# Side-chain changes in a minibinder against an Actinomycetota PEP-utilising enzyme mobile domain protein

The target was a PEP-utilising enzyme mobile domain-containing protein from Actinomycetota.

Target sequence: MEKIGIGQKTYDYEPVRGIWKRLEGPEDVLDLMDTGVDGIIAVIRDAGATFLSPIFDELSGVICTGGTIRSHIGIVSREFKIPGLIAAEFSNEPENGTEIILDGTETTGSIYLADQNE

Starting binder sequence: SERDRRLREAILQFFDEVFAAFDARIAAARADPAVSRDEVDRRFVRGLREASDTIREGVRQYREALAQ

Predicted complex (target, then binder):
Amino acid sequence: MEKIGIGQKTYDYEPVRGIWKRLEGPEDVLDLMDTGVDGIIAVIRDAGATFLSPIFDELSGVICTGGTIRSHIGIVSREFKIPGLIAAEFSNEPENGTEIILDGTETTGSIYLADQNE
Amino acid sequence: SERDRRLREAILQFFDEVFAAFDARIAAARADPAVSRDEVDRRFVRGLREASDTIREGVRQYREALAQ
Repeated sequence: MEKIGIGQKTYDYEPVRGIWKRLEGPEDVLDLMDTGVDGIIAVIRDAGATFLSPIFDELSGVICTGGTIRSHIGIVSREFKIPGLIAAEFSNEPENGTEIILDGTETTGSIYLADQNE
Repeated sequence: SERDRRLREAILQFFDEVFAAFDARIAAARADPAVSRDEVDRRFVRGLREASDTIREGVRQYREALAQ
């Protein structure tokens, strides 16, 4: 598996497979409510993004390029047990729809491109 | 369609209202010296769940009304 990013895990979680989906605001959340939230790992810029509230507890994961362990995303991730990564860094953002693995088992949190196995 | 566009605009306006009310409640809690940081965090978690429920129910109602 190719590692494409790292960050601070919000808690210790087993690897989760999901679909990378960049969300910029409430319009994107409404679109997801129409198409389905199952399997989505939401990718956001703002760790205080309350616009995720309608879907947060159904997400497979959340990745944020900012924030700290005490940020809203960190608090909600731990409370609702939604795998989370904050202060995330990645060199090239994959396209929406890309299958990834978010791994909270190591000292840092890691993002991998999912295997293309049959 | 024009109906789909009006529905979307109404729902997004509803989102804005719910989020503004939620944000105001959390801001008030943060400003209150009698409210601990842990209590603000607990209110945030509870408020987020309430906002989620409110929005989901509202979206459902808007769509049902237009579908007849």

All structures were computed rather than measured, as was every verdict on whether a change strengthened, weakened or preserved binding.

## Around the target's Ser53 and Pro54

The first variant had alanine in place of Ser52, a residue on the binder's second helix that hydrogen-bonded to the backbone of target Ser53. For this variant, the predicted strength of binding grew greatly, and it became the best design so far. Ala52 rested against Ser53, and binder Tyr62 reached target Leu30, although binder Ile11, Phe19 and Phe44 lost some packing. A methyl group probably suited this close approach better than a hydroxyl, which is costly to strip of water.

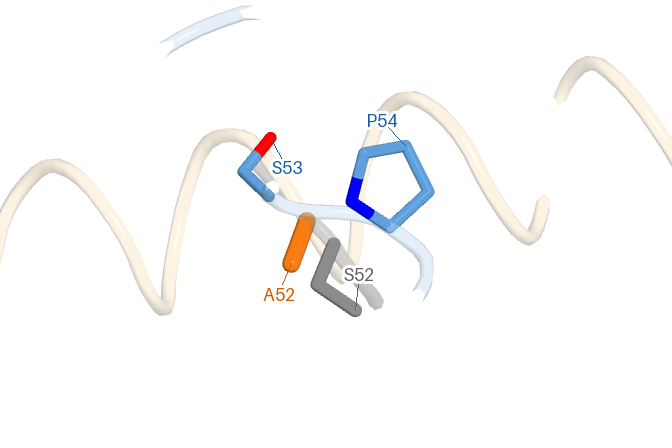
Alanine (orange) in place of binder Ser52 (gray), with target Ser53 and Pro54 (blue). These views use one predicted model apiece and draw its polar contacts as dashes; a bond that most other predictions lack is treated as absent in the text.

Next came histidine in place of both Phe15 and Asp23, tryptophan in place of Arg37 and leucine in place of Ala52. Phe15 had touched target Pro26 and Leu30, Asp23 had hydrogen-bonded to target Thr50, and Arg37 had sat near the like charge of target Arg70. With these changes, predicted binding came out far weaker than for the best design so far, and none was kept. The binder could not be placed reliably, so there were no contacts to read. Crowding by Leu52 was one plausible cause.

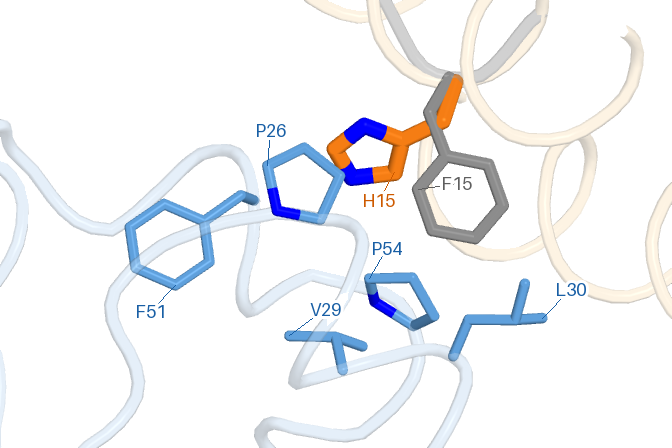
Histidine in place of Phe15, with the variant laid onto the earlier design's pose, near target Pro26, Leu30 and Phe51.

Glutamate was then tried in place of Arg56, on the second helix. The arginine had lain against target Pro54, hydrogen-bonded to its backbone and formed a salt bridge with target Asp57. The change rendered the binder less potent in the prediction, so arginine stayed. Glu56 only grazed target Met33 and Pro54. A carboxylate cannot donate that hydrogen bond, and its charge was probably unwelcome near Asp57.

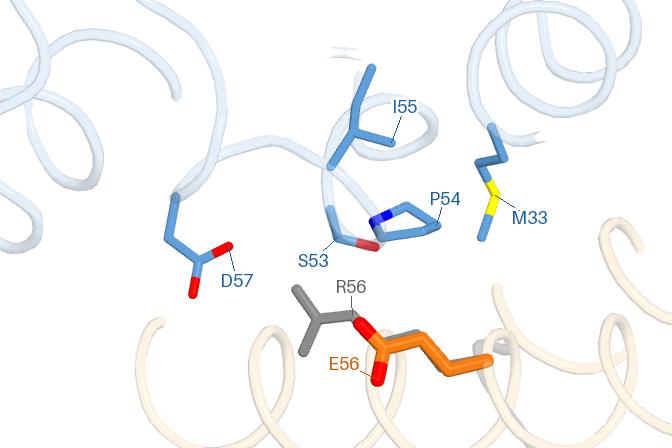
Glutamate in place of Arg56, with target Met33, Pro54 and Asp57.

## Along the target helix from His72 to Phe80

Another variant had arginine in place of Val45, a second-helix residue that leaned on target Glu79. Its computed binding strength shrank, and valine was retained. Arg45 made a salt bridge with Glu79 and touched target Ile75, but binder Asp41 lost Ile75, and binder Phe44 and Leu48 both lost target Val76. The new ion pair apparently did not pay for the disturbed packing around it.

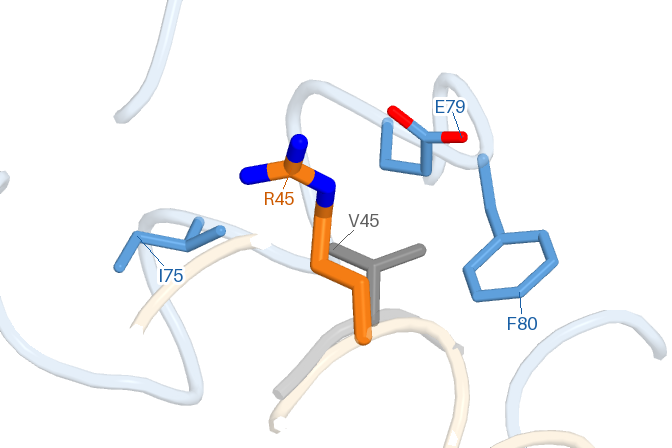
Arginine in place of Val45, with target Ile75, Glu79 and Phe80.

Next door, isoleucine went in place of Phe44, whose ring had met target His72 and Val76. With isoleucine, modelled binding came out stronger, making this the best design so far. Ile44 kept only His72, which now also touched binder Phe22 and lost its hydrogen bond with binder Arg30. The smaller side chain may have let both binder helices settle around the histidine, though the contacts alone did not show why it helped.

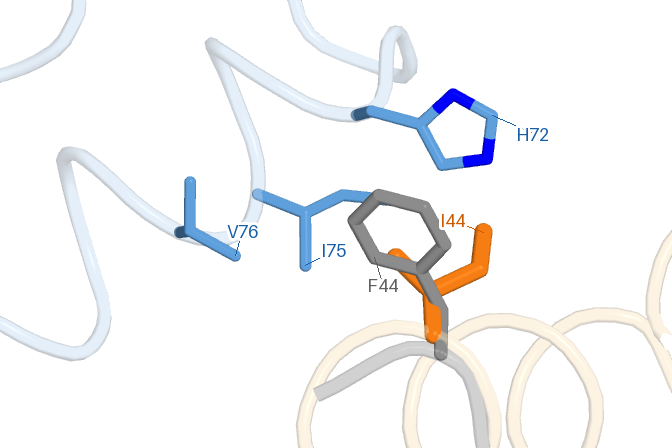
Isoleucine in place of Phe44, with target His72, Ile75 and Val76.

## Across both binder helices

One variant combined isoleucine in place of Phe15, glutamine in place of Arg30, aspartate in place of Arg49 and leucine in place of Arg56. Phe15 had covered target Pro26 and Leu30, Arg30 had skimmed target Arg70 and His72, Arg49 had rested on target Phe80, and Arg56 had held target Pro54 and Asp57. Together the changes left the binder's predicted potency about the same, and they were not carried forward. Ile15 kept Pro26 and Leu56 stayed against Pro54, while Gln30 and Asp49 made no lasting contact. Either the lost interactions were worth little, or gains and losses cancelled.

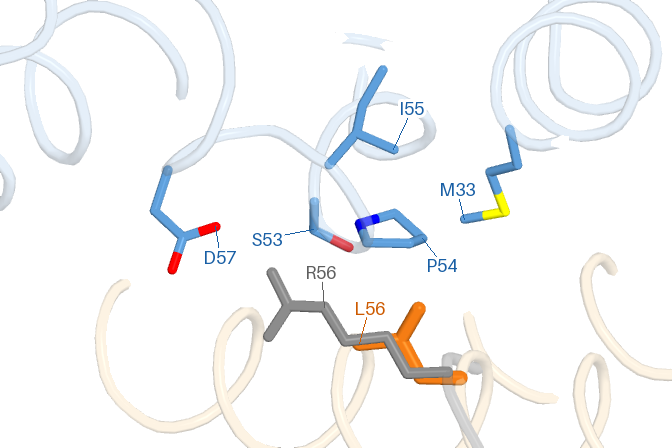
Leucine in place of Arg56, with target Met33, Pro54 and Asp57.

## The middle of the interface and the Leu30 patch

Tryptophan was put in place of Leu48, which sat midway along the second helix against target Thr50 and Ser53. For the tryptophan variant, predicted binding strengthened, and it became the best design so far. Trp48 kept both partners and added target Ala49, Leu52, Phe56, His72, Val76 and Phe80. The broad indole seemed to fill a largely nonpolar hollow between two target segments that leucine could not span.

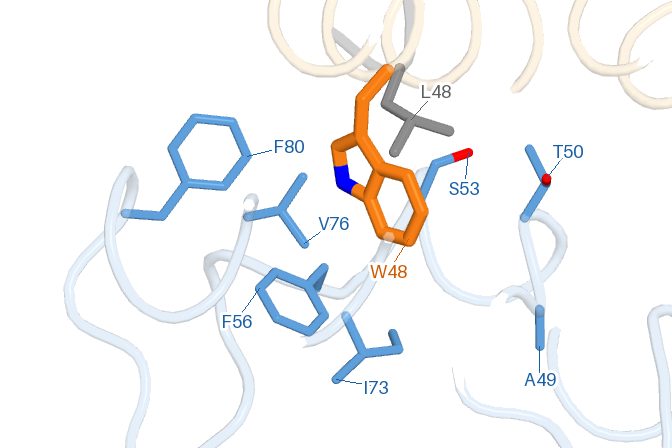
Tryptophan in place of Leu48, with target Thr50, Ser53, Phe56, Val76 and Phe80.

A turn further on, glycine went in place of Ala52, whose methyl group had touched target Ser53. With glycine, computed binding came out about equal to that of the best design so far, which kept its alanine. Gly52 hydrogen-bonded to Ser53 through its backbone, while binder Arg56 lost its salt bridge to target Asp57. This looked like an even trade.

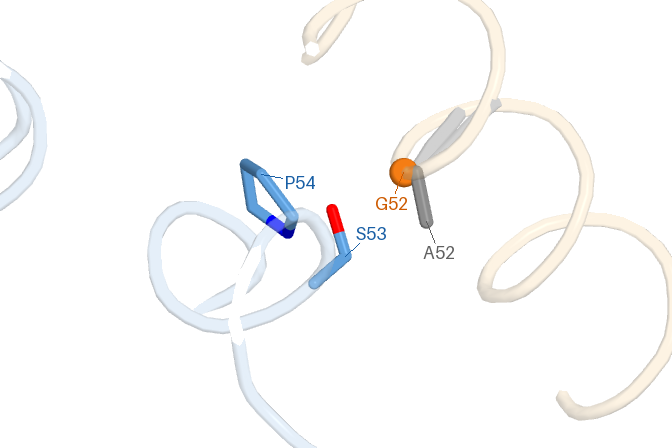
Glycine in place of Ala52, with target Ser53 and Pro54.

The next variant had isoleucine in place of Arg8, phenylalanine in place of Trp48, and valine in place of both Phe15 and Ala52. On the first helix, Arg8 had paired with target Glu27 and Asp31 and touched Leu30, and Phe15 had met target Pro26 and Leu30. Trp48 had occupied the hollow, with Ala52 against target Ser53. These changes rendered the binder far less potent by prediction and were dropped. No trustworthy model of the complex emerged. Lost salt bridges, smaller hydrophobic side chains and a branched residue at position 52 could all have contributed.

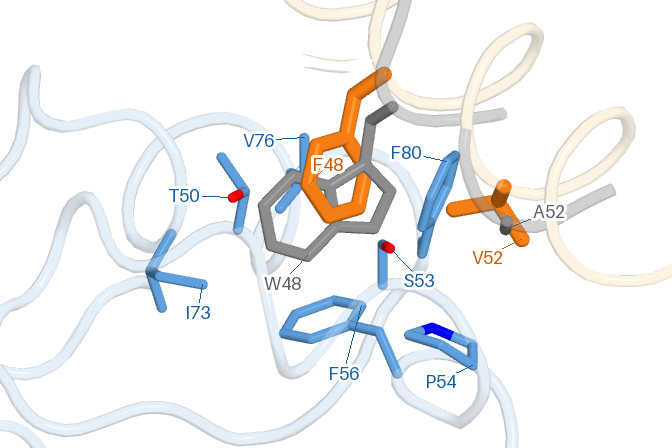
Phenylalanine in place of Trp48 and valine in place of Ala52, with target Ser53, Pro54, Phe56 and Phe80.

Another combination put methionine in place of Phe15, lysine in place of Arg49, glycine in place of Ala52 and valine in place of Ile55. Phe15 had touched target Pro26 and Leu30, while Arg49 had paired with target Glu79 and lain on Phe80. Ala52 and Ile55 had met target Ser53 and Pro54, respectively. For this variant, the expected strength of binding grew, and all four changes entered the best design so far.

Met15 and Val55 kept their predecessors' partners, while Lys49 only brushed Phe80. Gly52 again made its backbone hydrogen bond, and binder Arg56 again lost target Asp57. Slimmer side chains may have allowed a snugger fit, but no single change could be credited, and glycine alone had been neutral.

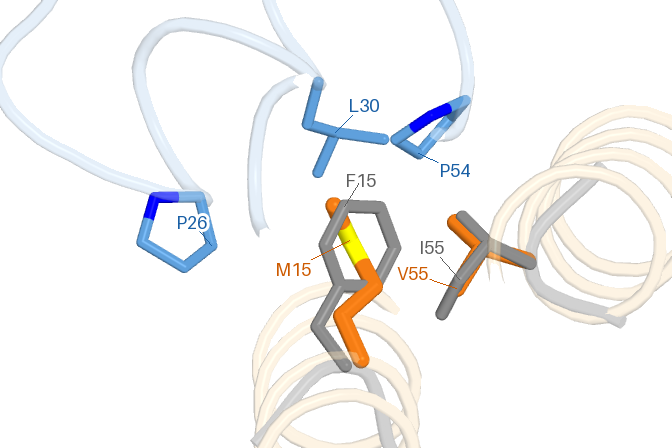
Methionine in place of Phe15 and valine in place of Ile55, with target Pro26, Leu30 and Pro54.

## The edges of the interface

Tyrosine was tried in place of Arg30, which lay late in the first helix, just within reach of target Arg70 and His72. With tyrosine, predicted binding came out level with the best design so far, and arginine remained. Tyr30 made only glancing contact with Arg70, suggesting that the position was too peripheral for either side chain to matter much.

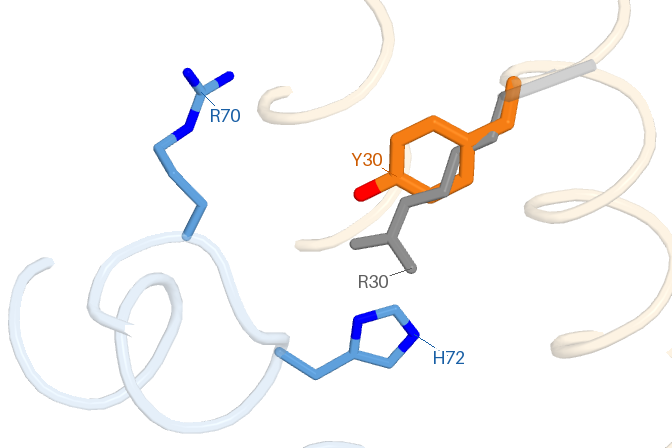
Tyrosine in place of Arg30, with target Arg70 and His72.

Near the end of the second helix, glutamate went in place of Arg63, which had formed a salt bridge with target Asp34 and a hydrogen bond to the backbone of target Met33. The reversal rendered the binder neither more nor less potent in the calculation and was not adopted. Glu63 sat close to the like charge of Asp34. Water probably screened charges at this edge, muting attraction and repulsion alike.

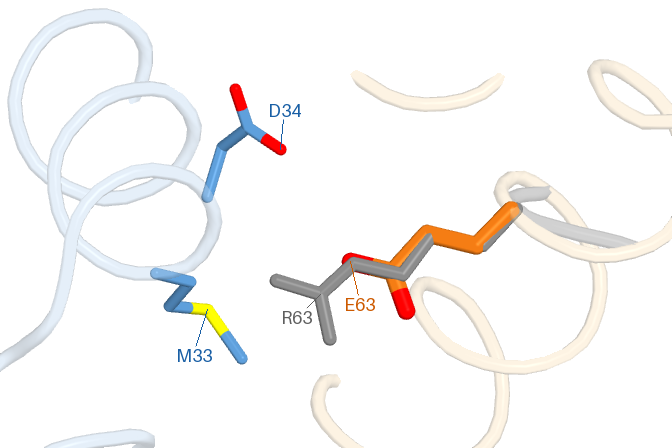
Glutamate in place of Arg63, with target Met33 and Asp34.

Glutamine was then put in place of Ala51, a second-helix residue that had scarcely reached target Ser53. For this variant, modelled binding strength fell, so alanine stayed. Gln51 lay against Ser53 and hydrogen-bonded to it and to the backbone of target Thr50. Binder Trp48 gained a hydrogen bond to target His72, and binder Val45 reached target Phe80. However, binder Gly52 lost its bond to Ser53, and binder Asp41 its salt bridge to target Arg70. The new bonds may not have repaid the cost of burying an amide and shifting the fit.

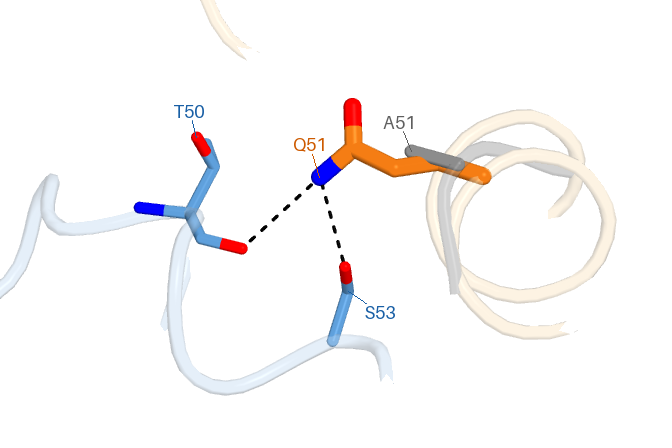
Glutamine in place of Ala51, with target Thr50 and Ser53.

A further variant had methionine in place of Arg63, the partner of target Met33 and Asp34. With methionine, binding was predicted to be about equal to that of the best design so far, and arginine was kept. Met63 rested against Asp34, while binder Ile11 gained target Leu30 and binder Arg8 lost its packing against target Glu27. Since positive, negative and neutral residues fared alike, position 63 appeared to contribute little.

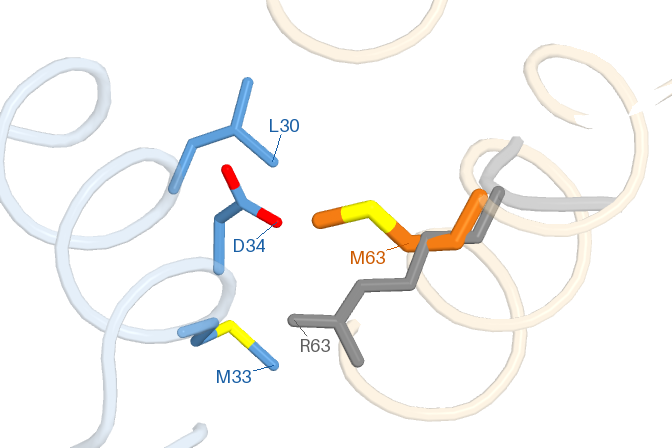
Methionine in place of Arg63, with target Leu30, Met33 and Asp34.

## Near the target's Met33 and Arg70

Leucine in place of Ile26 was combined with methionine in place of Arg56 and isoleucine in place of both Val59 and Tyr62. Ile26 had grazed target His72, and Arg56 had touched and hydrogen-bonded to target Pro54. Val59 had met target Leu30 and Met33, and Tyr62 had also lain on Leu30. The set rendered the binder less potent as modelled and was left behind.

Leu26 still only grazed His72, Met56 touched Met33 and Pro54, Ile59 kept just Met33, and Ile62 found no stable partner. Binder Arg8 lost target Glu27 and Leu30, although binder Ile11 gained Leu30 and binder Leu12 gained target Pro26. Thinner coverage of Leu30 might explain the loss, but the changes were not tested separately.

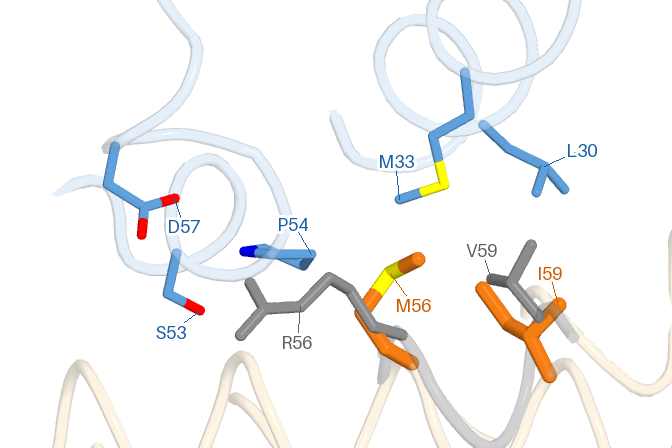
Methionine in place of Arg56 and isoleucine in place of Val59, with target Leu30, Met33 and Pro54.

Early in the second helix, asparagine went in place of Asp41, which had formed a salt bridge with target Arg70 and touched target Ile75. For the asparagine variant, the predicted strength of binding held steady, and aspartate was retained. Asn41 kept Ile75 without the salt bridge, so the charge probably added little.

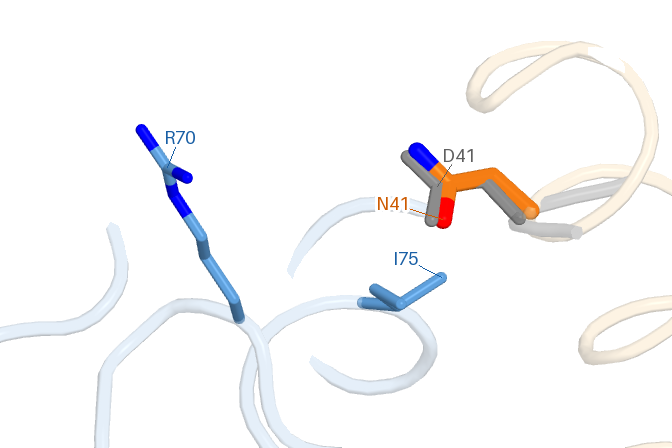
Asparagine in place of Asp41, with target Arg70 and Ile75.

## The interface as a whole

The best design overall carried Met15, Ile44, Trp48, Lys49, Gly52 and Val55. It was predicted to bind far more strongly than the start, through a confidently modelled interface.

Final binder sequence: SERDRRLREAILQFMDEVFAAFDARIAAARADPAVSRDEVDRRIVRGWKEAGDTVREGVRQYREALAQ

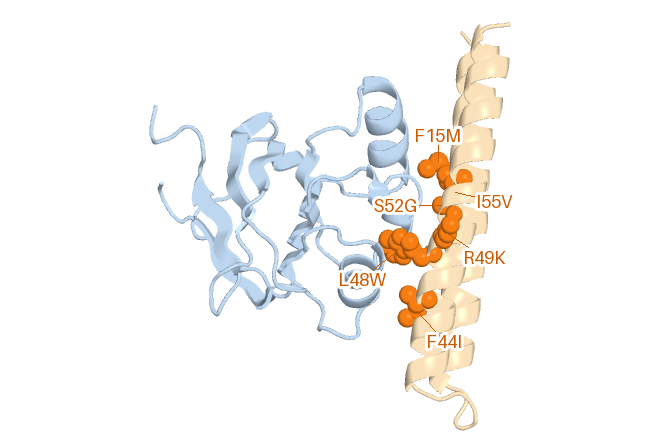
The final complex, with the target pale blue, the binder pale orange and the side chains that differ from the start as orange spheres.

Against this target, the predictions favored a close fit along the binder's second helix. That meant tryptophan at 48 for the hollow lined by target Phe56, Val76 and Phe80, alanine or glycine at 52 against target Ser53, and isoleucine over phenylalanine at 44 beside target His72. In the favored design, binder Leu12, Met15, Phe19, Val55, Val59 and Tyr62 supplied hydrophobic cover for target Pro26, Leu30, Met33 and Pro54, while binder Arg8 paired with target Glu27 and Asp31.

The predictions disfavored glutamate at binder position 56, arginine at 45 and glutamine at 51, even though the latter two added polar bonds. Anything larger than alanine at 52 looked risky, although leucine and valine appeared only alongside other changes. Positions 30, 41 and 63 tolerated the changes tried, suggesting that shape at the centre mattered more than charge at the rim.